Q: Which surface of the Halobacterial output domain-containing protein does this antibody Fv cover?

Target: MYMASSELSTSDLLDQQLTVRRVDSVDPTATVRHVDQLEPAALEEFYELCEDGGSIPVTDAELEVGEVIVFTDYFVVDGV

Starting Fv: VH: EVQLVESGGGLVKPGGSLKLSCAASGFTFDDYFMSWVRQTPEKRLEWVAMISLLGSKSYYPDSVKGRFTISRDNAKNTLYLQMSSLRSEDTAMYYCARFEIYKSLAYWGQGTLVTVSS VL: DIQMTQSPASQSASLGESVTITCLASQTRRIRIAWYQQKPGKSPQLLIYAASKLEDGVPSRFSGSGSGTKFSFKISSLQAEDFVSYYCQQHRILSSTFGGGTKLEIK

Here is the predicted structure of the unmutated complex.
Amino acid sequence: MYMASSELSTSDLLDQQLTVRRVDSVDPTATVRHVDQLEPAALEEFYELCEDGGSIPVTDAELEVGEVIVFTDYFVVDGV
Amino acid sequence: EVQLVESGGGLVKPGGSLKLSCAASGFTFDDYFMSWVRQTPEKRLEWVAMISLLGSKSYYPDSVKGRFTISRDNAKNTLYLQMSSLRSEDTAMYYCARFEIYKSLAYWGQGTLVTVSS
Amino acid sequence: DIQMTQSPASQSASLGESVTITCLASQTRRIRIAWYQQKPGKSPQLLIYAASKLEDGVPSRFSGSGSGTKFSFKISSLQAEDFVSYYCQQHRILSSTFGGGTKLEIK
Repeated sequence: MYMASSELSTSDLLDQQLTVRRVDSVDPTATVRHVDQLEPAALEEFYELCEDGGSIPVTDAELEVGEVIVFTDYFVVDGV
Repeated sequence: EVQLVESGGGLVKPGGSLKLSCAASGFTFDDYFMSWVRQTPEKRLEWVAMISLLGSKSYYPDSVKGRFTISRDNAKNTLYLQMSSLRSEDTAMYYCARFEIYKSLAYWGQGTLVTVSS
Repeated sequence: DIQMTQSPASQSASLGESVTITCLASQTRRIRIAWYQQKPGKSPQLLIYAASKLEDGVPSRFSGSGSGTKFSFKISSLQAEDFVSYYCQQHRILSSTFGGGTKLEIK
């Protein structure tokens, strides 16, 4: 007898969000890009993340979890 | 205390060239994208150039692409606009502005006048 | 190919009245709208950003609203110094488009 399977909701998988947090130092293993190196789509995403309460869906993002963006400070891209 | 002061405007014949300068003070210059915006005699405002923090990327509308070059010297806190192949429709007041993606252009200079006439 | 249609091009009003200026955007995603005031002989001054947020030091009689493709700018209780020109702007990092402007004249 086969056990009943369960389905993950596609909305649950698509609910992941990117955010940024300011840090004082950079993990030496992190991928690092300066804002001047960002292509237009990634640059718009980064500025959107820097707004108060800013987040974007992971599924639409050019930015990647764990990378560091150098701007006025160091910013780590986080997944939630 | 943010100050932007343009210079280098003047009268030039069609087909000529001119280089504008903008001296920046009162802020950390290389923390900001910088922009040039012009106002025509008909009072229309037109964006004409944008440059990234370290100057590695520049952006232009089709109306000036290939004729205008934005550049910056971060050691001198100075923004430039090199204009060439000038046309009568390039006659305008040229403003230097500090760009902030959230607020757009919160700080403008006083402008420098460029007149392109035979 | 973004267009901003600002109306009216000119508007007369009396002191103490209210006026509304409208901008229509040719739709794009992630539209950011700013409103500027320009006094004669001066550069534009930012009044409203992010469609509805008031820039620091700007009197509360100025307000902005709107979403989608239609945006409005309102001046309540007009003061003598308000009879100048106003511009909307749609902006992104790679491009920016200004409305054609509205000259506000005292009746």

A: A largely helical, acidic stretch from H34 to E51, with hydrophobic side chains among the charges, plus the loop at F71 and T72. Target residues have no prefix, while H: and L: mark the heavy and light chains, each numbered sequentially. Every structure and binding effect here is computed rather than measured.

Q: H:L53 rests against H34, V35 and F71, and its backbone hydrogen-bonds to D36. How would you characterise L to F at position H:53?

A: Predicted binding is impaired, so the starting design remains the baseline. The mutant has no reliable pose, though the ring may be too bulky here.

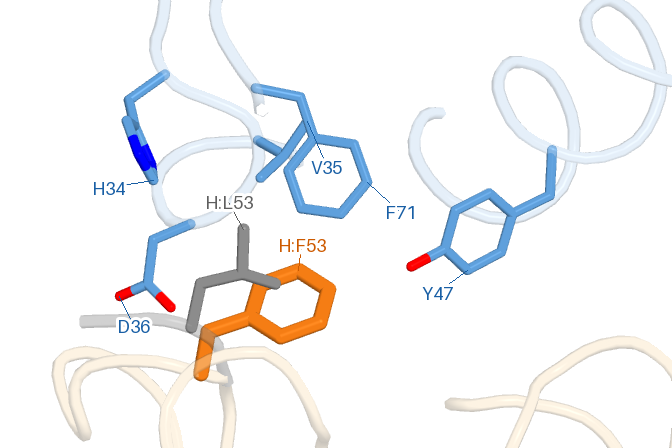
L to F at position H:53, with the old side chain gray, the new one orange, and target residues including H34, V35 and F71 blue. Each close-up shows one of several predicted models, with close polar atoms joined by dashes; some don't hold up in repeat predictions, and the text doesn't count them.

Q: H:D31 touches T72, the H:G55 backbone bonds to D36, and H:Y102 lies against E51. What happens with D to L at position H:31, G to M at H:55 and Y to F at H:102?

A: Binding is predicted to weaken. No dependable structure emerges, and the loss can't be assigned to any one swap.

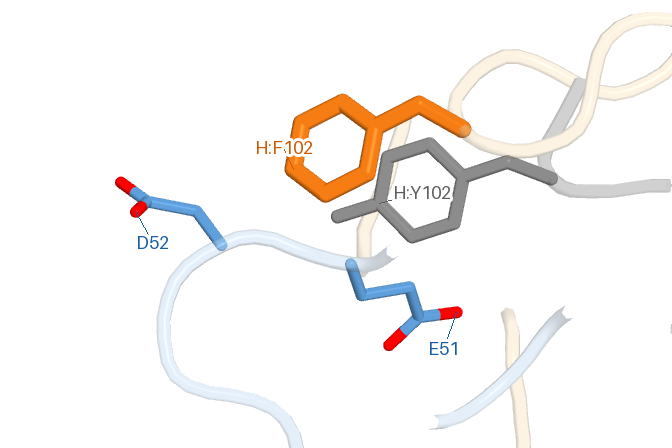
Y to F at position H:102, with E51 and D52.

Q: Would G to A at position H:55 alone, where the backbone bonds to D36, be preferred over the baseline?

A: No, neither is predicted to bind better, so glycine stays. Alanine only grazes D36, which suggests that this backbone bond is dispensable.

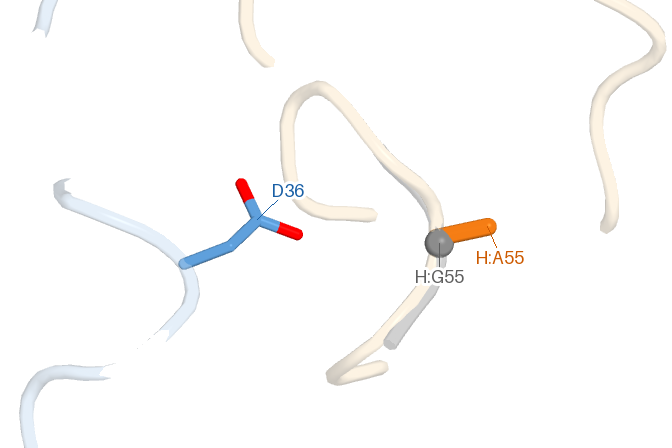
G to A at position H:55, beside D36.

Q: H:L53 meets H34, V35 and F71, H:K57 bonds to the L38 backbone and pairs with E39, and H:I101 touches Y47. Do L to R at position H:53, K to Q at H:57 and I to M at H:101 damage binding?

A: They do; modelled binding suffers. The pose is uncertain. Putting a charge against V35 and F71 could be costly, but that swap isn't isolated.

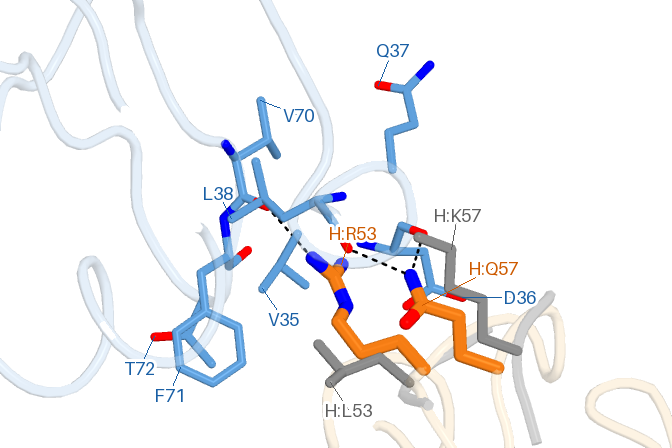
L to R at position H:53 and K to Q at H:57, with V35, D36, L38 and F71.

Q: L:L94 sits against P40. What is the outcome of L to F at position L:94?

A: Essentially unchanged predicted binding, so the swap isn't kept. The ring touches both P40 and E44, while H:K57 loses its bond to the L38 backbone. Gain and loss may cancel.

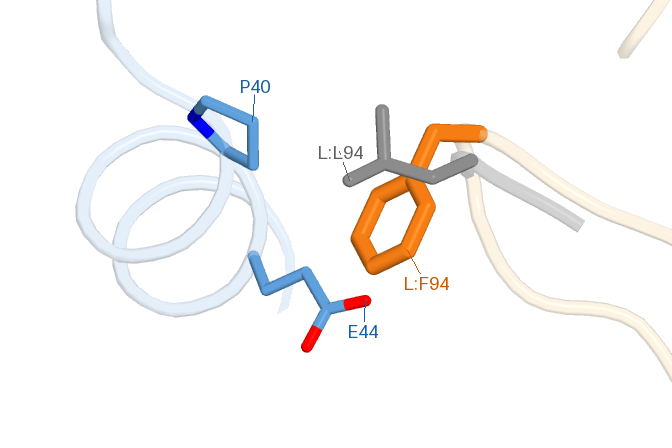
L to F at position L:94, with P40 and E44.

Q: What happens with D to T at position H:31, where aspartate leans on T72?

A: Very little, by the prediction. Threonine merely brushes F71 and T72, so the aspartate's contact probably contributes little.

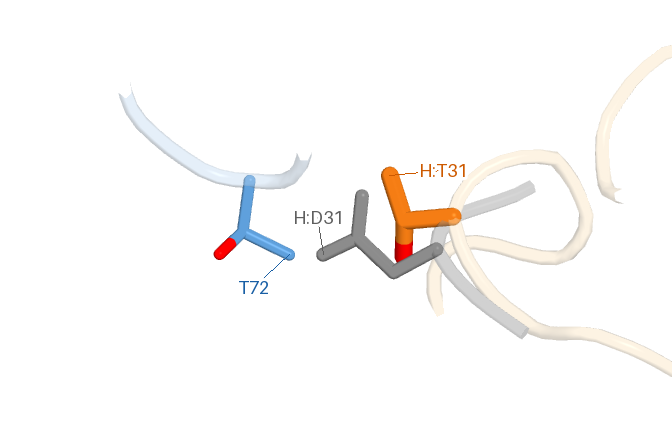
D to T at position H:31, beside T72.

Q: H:S56 hydrogen-bonds with D36, H:K57 holds L38 and E39, and H:I101 touches Y47. Would S to K at position H:56, K to N at H:57 and I to L at H:101 beat the baseline?

A: No, computed binding is about equal, and the baseline stands. H:K56 still lies on D36 and bonds to it through its own backbone, but serine's other bonds are gone. H:N57 bonds to the D36 backbone, giving up the E39 salt bridge, and H:L101 reaches C50 and F71 as well as Y47. Extra packing may offset the polar losses.

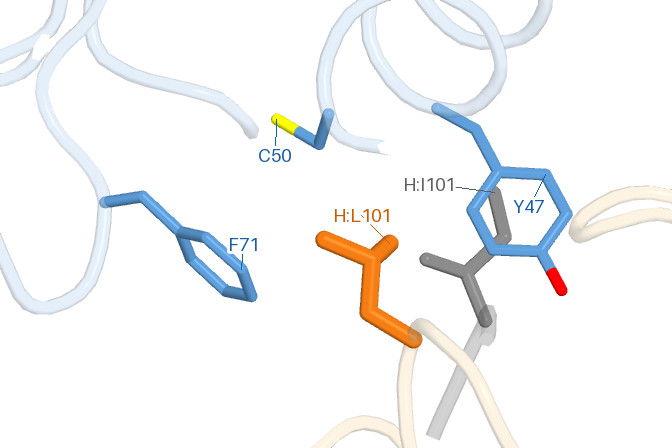
I to L at position H:101, with Y47, C50 and F71 and the old binder laid onto the new pose.

Q: Does I to F at position H:101, where isoleucine touches only Y47, damage binding?

A: It doesn't; predicted binding improves, and this becomes the baseline. The ring nestles against F46, Y47, C50 and F71, and its backbone bonds to Y47. Elsewhere, L:H91 gains a hydrogen bond to Y47, and H:K57 to the D36 backbone. Phenylalanine probably covers hydrophobic surface that the shorter isoleucine can't reach.

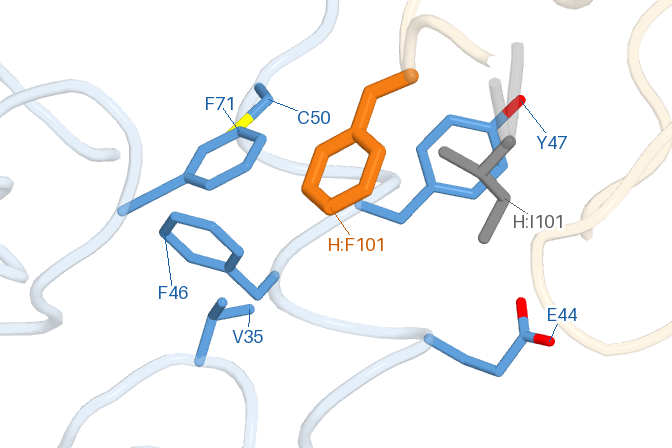
I to F at position H:101, with F46, Y47, C50 and F71.

Q: L:I31 has no consistent contact with the target. How would you characterise I to T at position L:31?

A: Greatly improved predicted binding, and the swap is carried forward. Threonine hydrogen-bonds to E51 through both backbone and side chain, and L:R30 gains a bond to the D52 backbone. A small hydroxyl-bearing residue likely suits this acidic edge because it can donate to a carboxylate, as isoleucine's side chain cannot.

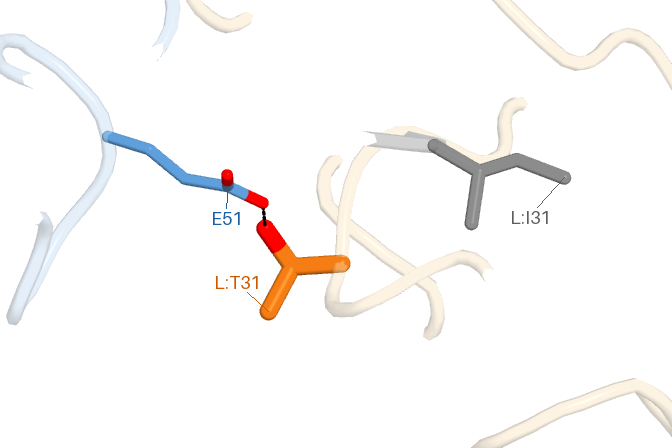
I to T at position L:31, with E51 and the old binder laid onto the new pose.

Q: H:K57 now bonds to the D36 backbone. What happens with K to S at position H:57?

A: Modelled binding is roughly unchanged, and lysine stays. Serine skims D36 and L38, while H:S56 trades its bond to the D36 backbone for packing. The lysine appears to add little.

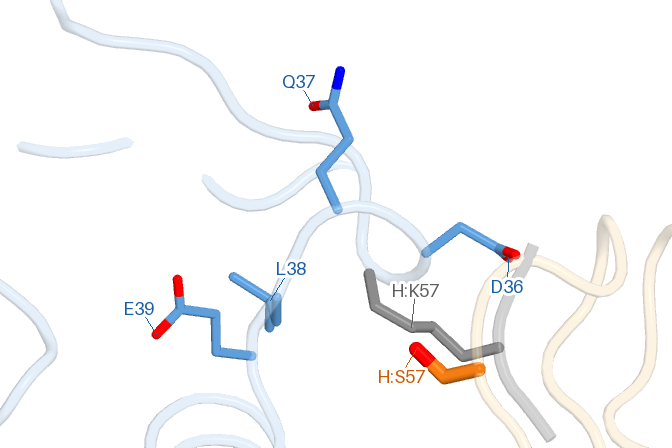
K to S at position H:57, with D36, L38 and E39.

Q: L:R32 lies against Y47 and E51, hydrogen-bonding to the former and forming a salt bridge with the latter. Would R to G at position L:32 be preferred?

A: No, the baseline is predicted to bind far better. Glycine hardly reaches E51, L:R30 stops packing against that glutamate, and L:T31 loses its backbone bond to it. The arginine seems both to grip the target and to position its neighbours.

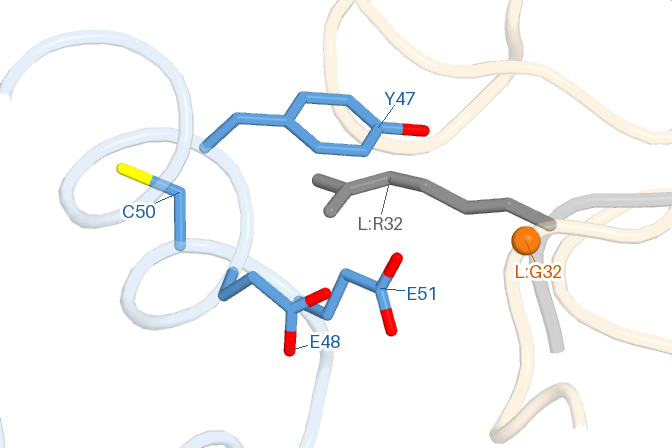
R to G at position L:32, with Y47 and E51.

Q: The H:G55 backbone bonds to D36, H:F101 covers the patch around Y47, and L:K53 pairs with D52. Do G to Y at position H:55, F to R at H:101 and K to Q at L:53 hurt binding?

A: They do; predicted binding suffers badly. With no trustworthy pose, the cause is open. A charge in the hydrophobic patch, bulk replacing glycine and the removal of a salt bridge could each contribute.

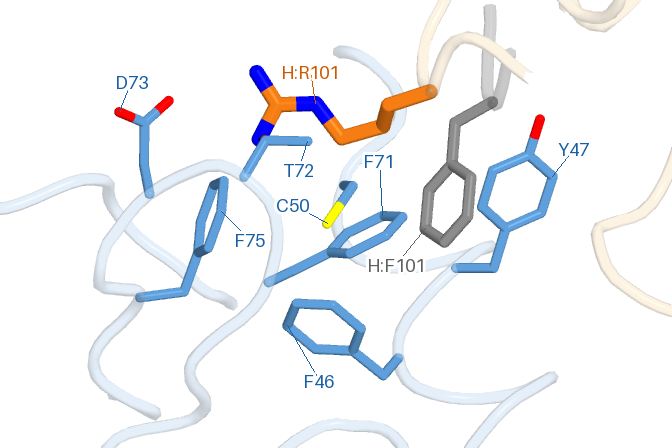
F to R at position H:101, with F46, Y47, C50 and F71.

Q: H:S52 bonds to D36, H:Y102 bonds to D52 and the C50 backbone, and L:L94 touches P40 and E44. What is the outcome of S to L at position H:52, Y to K at H:102 and L to T at L:94?

A: Improved predicted binding, so all three join the baseline. H:L52 rests on D36 and L43, H:K102 scarcely meets D52, and L:T94 keeps a backbone bond to E44 while adding a hydroxyl bond. L:R30 gains a salt bridge with E48, and H:K57 packs against D36 and bonds to the L38 backbone. In exchange, H:F33 leaves L43, and H:G55 and H:S56 lose their backbone bonds to D36. The new packing and hydroxyl may outweigh those losses, but no single swap can take the credit.

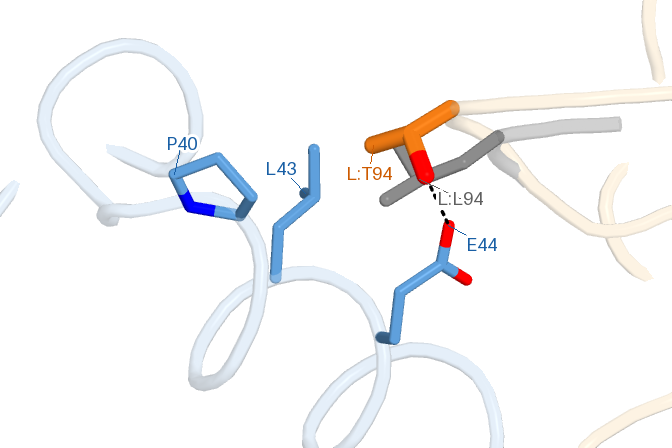
L to T at position L:94, with P40, L43 and E44.

Q: With H:K57 now against D36 and bonded to the L38 backbone, what does K to S at position H:57 do?

A: Again, predicted binding hardly moves, and the baseline holds. Serine bonds to the D36 backbone and H:G55 regains its bond to D36, so the loop seems able to compensate.

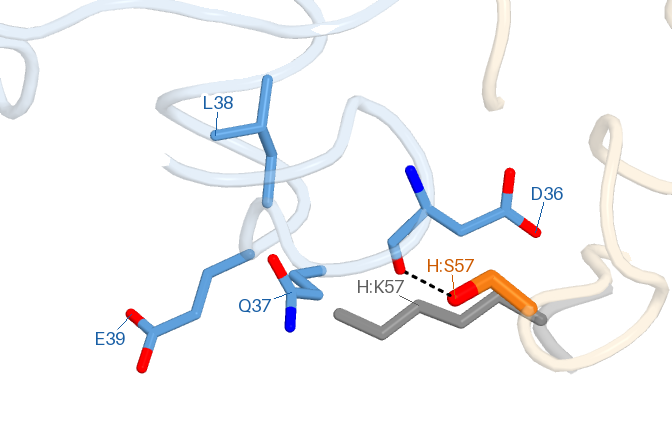
K to S at position H:57, with D36, Q37 and L38.

Q: H:F101 covers the hydrophobic patch, L:R30 touches E44 and pairs with E48, and L:T94 bonds to E44. Would a mutant with F to L at position H:101, R to K at L:30 and T to L at L:94 be preferred?

A: No, the baseline is expected to bind better. H:L101 keeps Y47, C50 and F71 but loses F46 and the backbone bond to Y47. L:K30 only brushes E48, E51 and S55. L:L94 regains P40 but has no hydroxyl for E44. Although L:T31 picks up a bond to E51, any of these losses might explain the drop.

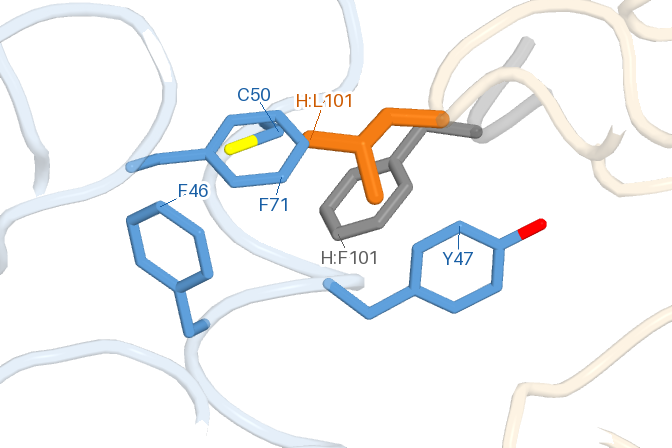
F to L at position H:101, with F46, Y47, C50 and F71.

Q: H:L52 touches D36 and L43, H:L53 meets H34, V35 and F71, and H:K57 contacts D36 and L38. Do L to N at position H:52, L to Y at H:53 and K to S at H:57 damage binding?

A: They do; computed binding falls sharply. H:N52 keeps only D36, H:Y53 packs against D36 in place of H34, and H:S57 hardly touches D36. H:L54 also loses H34, and both H:F33 and H:F101 come off F71, although H:F33 regains L43 and L:R30 pairs with E51. Serine at H:57 is neutral alone, so suspicion falls on the other swaps. A poorly fitting ring would agree with the earlier phenylalanine at H:53.

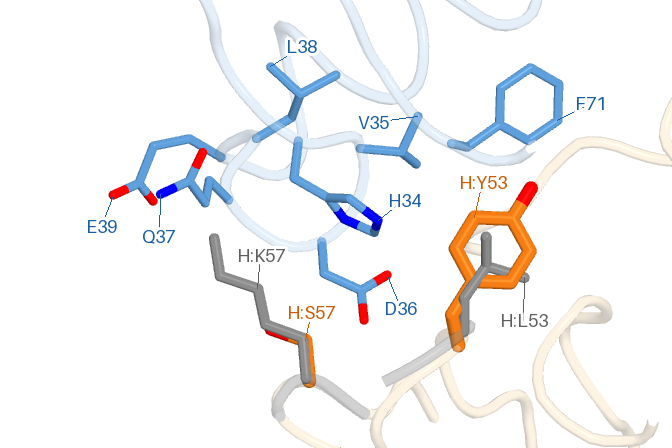
L to Y at position H:53 and K to S at H:57, with H34, V35, D36 and F71.

Q: H:F101 contacts F46, Y47, C50 and F71. How would you characterise F to L at position H:101 by itself?

A: About unchanged predicted binding, so phenylalanine stays. Leucine still covers Y47, C50 and F71, which apparently suffices in this baseline. The earlier loss involving this swap therefore probably depends on the accompanying changes at L:30 or L:94.

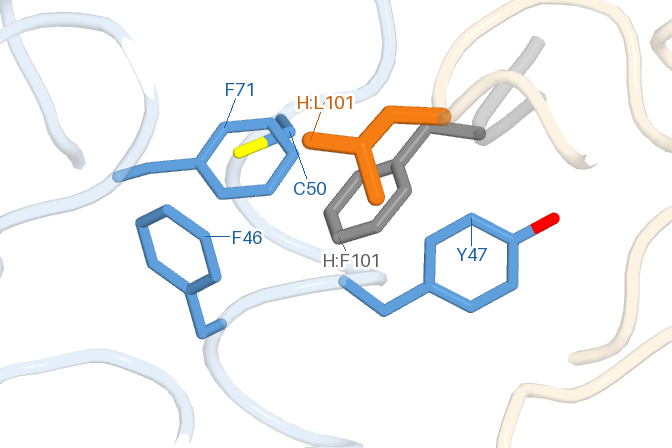
F to L at position H:101, beside F46, Y47, C50 and F71.

Q: Which design comes out best overall?

A: The one carrying H:L52, H:F101, H:K102, L:T31 and L:T94. It is predicted to bind far better than the start, with a confidently modelled interface.

Its sequence: VH: EVQLVESGGGLVKPGGSLKLSCAASGFTFDDYFMSWVRQTPEKRLEWVAMILLLGSKSYYPDSVKGRFTISRDNAKNTLYLQMSSLRSEDTAMYYCARFEFKKSLAYWGQGTLVTVSS VL: DIQMTQSPASQSASLGESVTITCLASQTRRTRIAWYQQKPGKSPQLLIYAASKLEDGVPSRFSGSGSGTKFSFKISSLQAEDFVSYYCQQHRITSSTFGGGTKLEIK

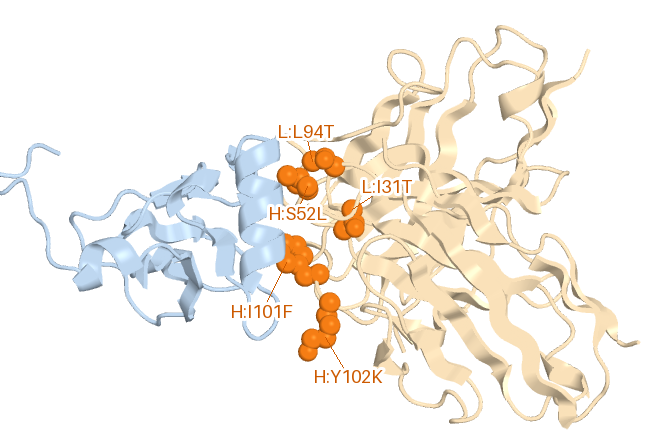
The whole final complex, with the target pale blue, the binder pale orange and the side chains that differ from the start as orange spheres.

Q: So what does this target want from a binder?

A: The predictions favour a hydrophobic centre bordered by partners for the target's carboxylates. At H:101, they favour a nonpolar side chain that reaches beyond Y47 to C50 and F71, with phenylalanine and leucine comparable in the best design. At H:53, they favour leucine against H34, V35 and F71.

Near E51, the clearest preferences are arginine at L:32 and threonine at L:31, although the threonine's bonds don't persist as steady contacts in the final model. Leucine at H:52, arginine at L:30 facing E48 and threonine at L:94 facing E44 also look useful, but only on the evidence of combined swaps. H:31, H:55 and H:57 each tolerate a small replacement.

The predictions argue against aromatic rings at H:53, against stripping away the L:32 side chain and, more tentatively, against placing arginine on the hydrophobic surface at H:53 or H:101.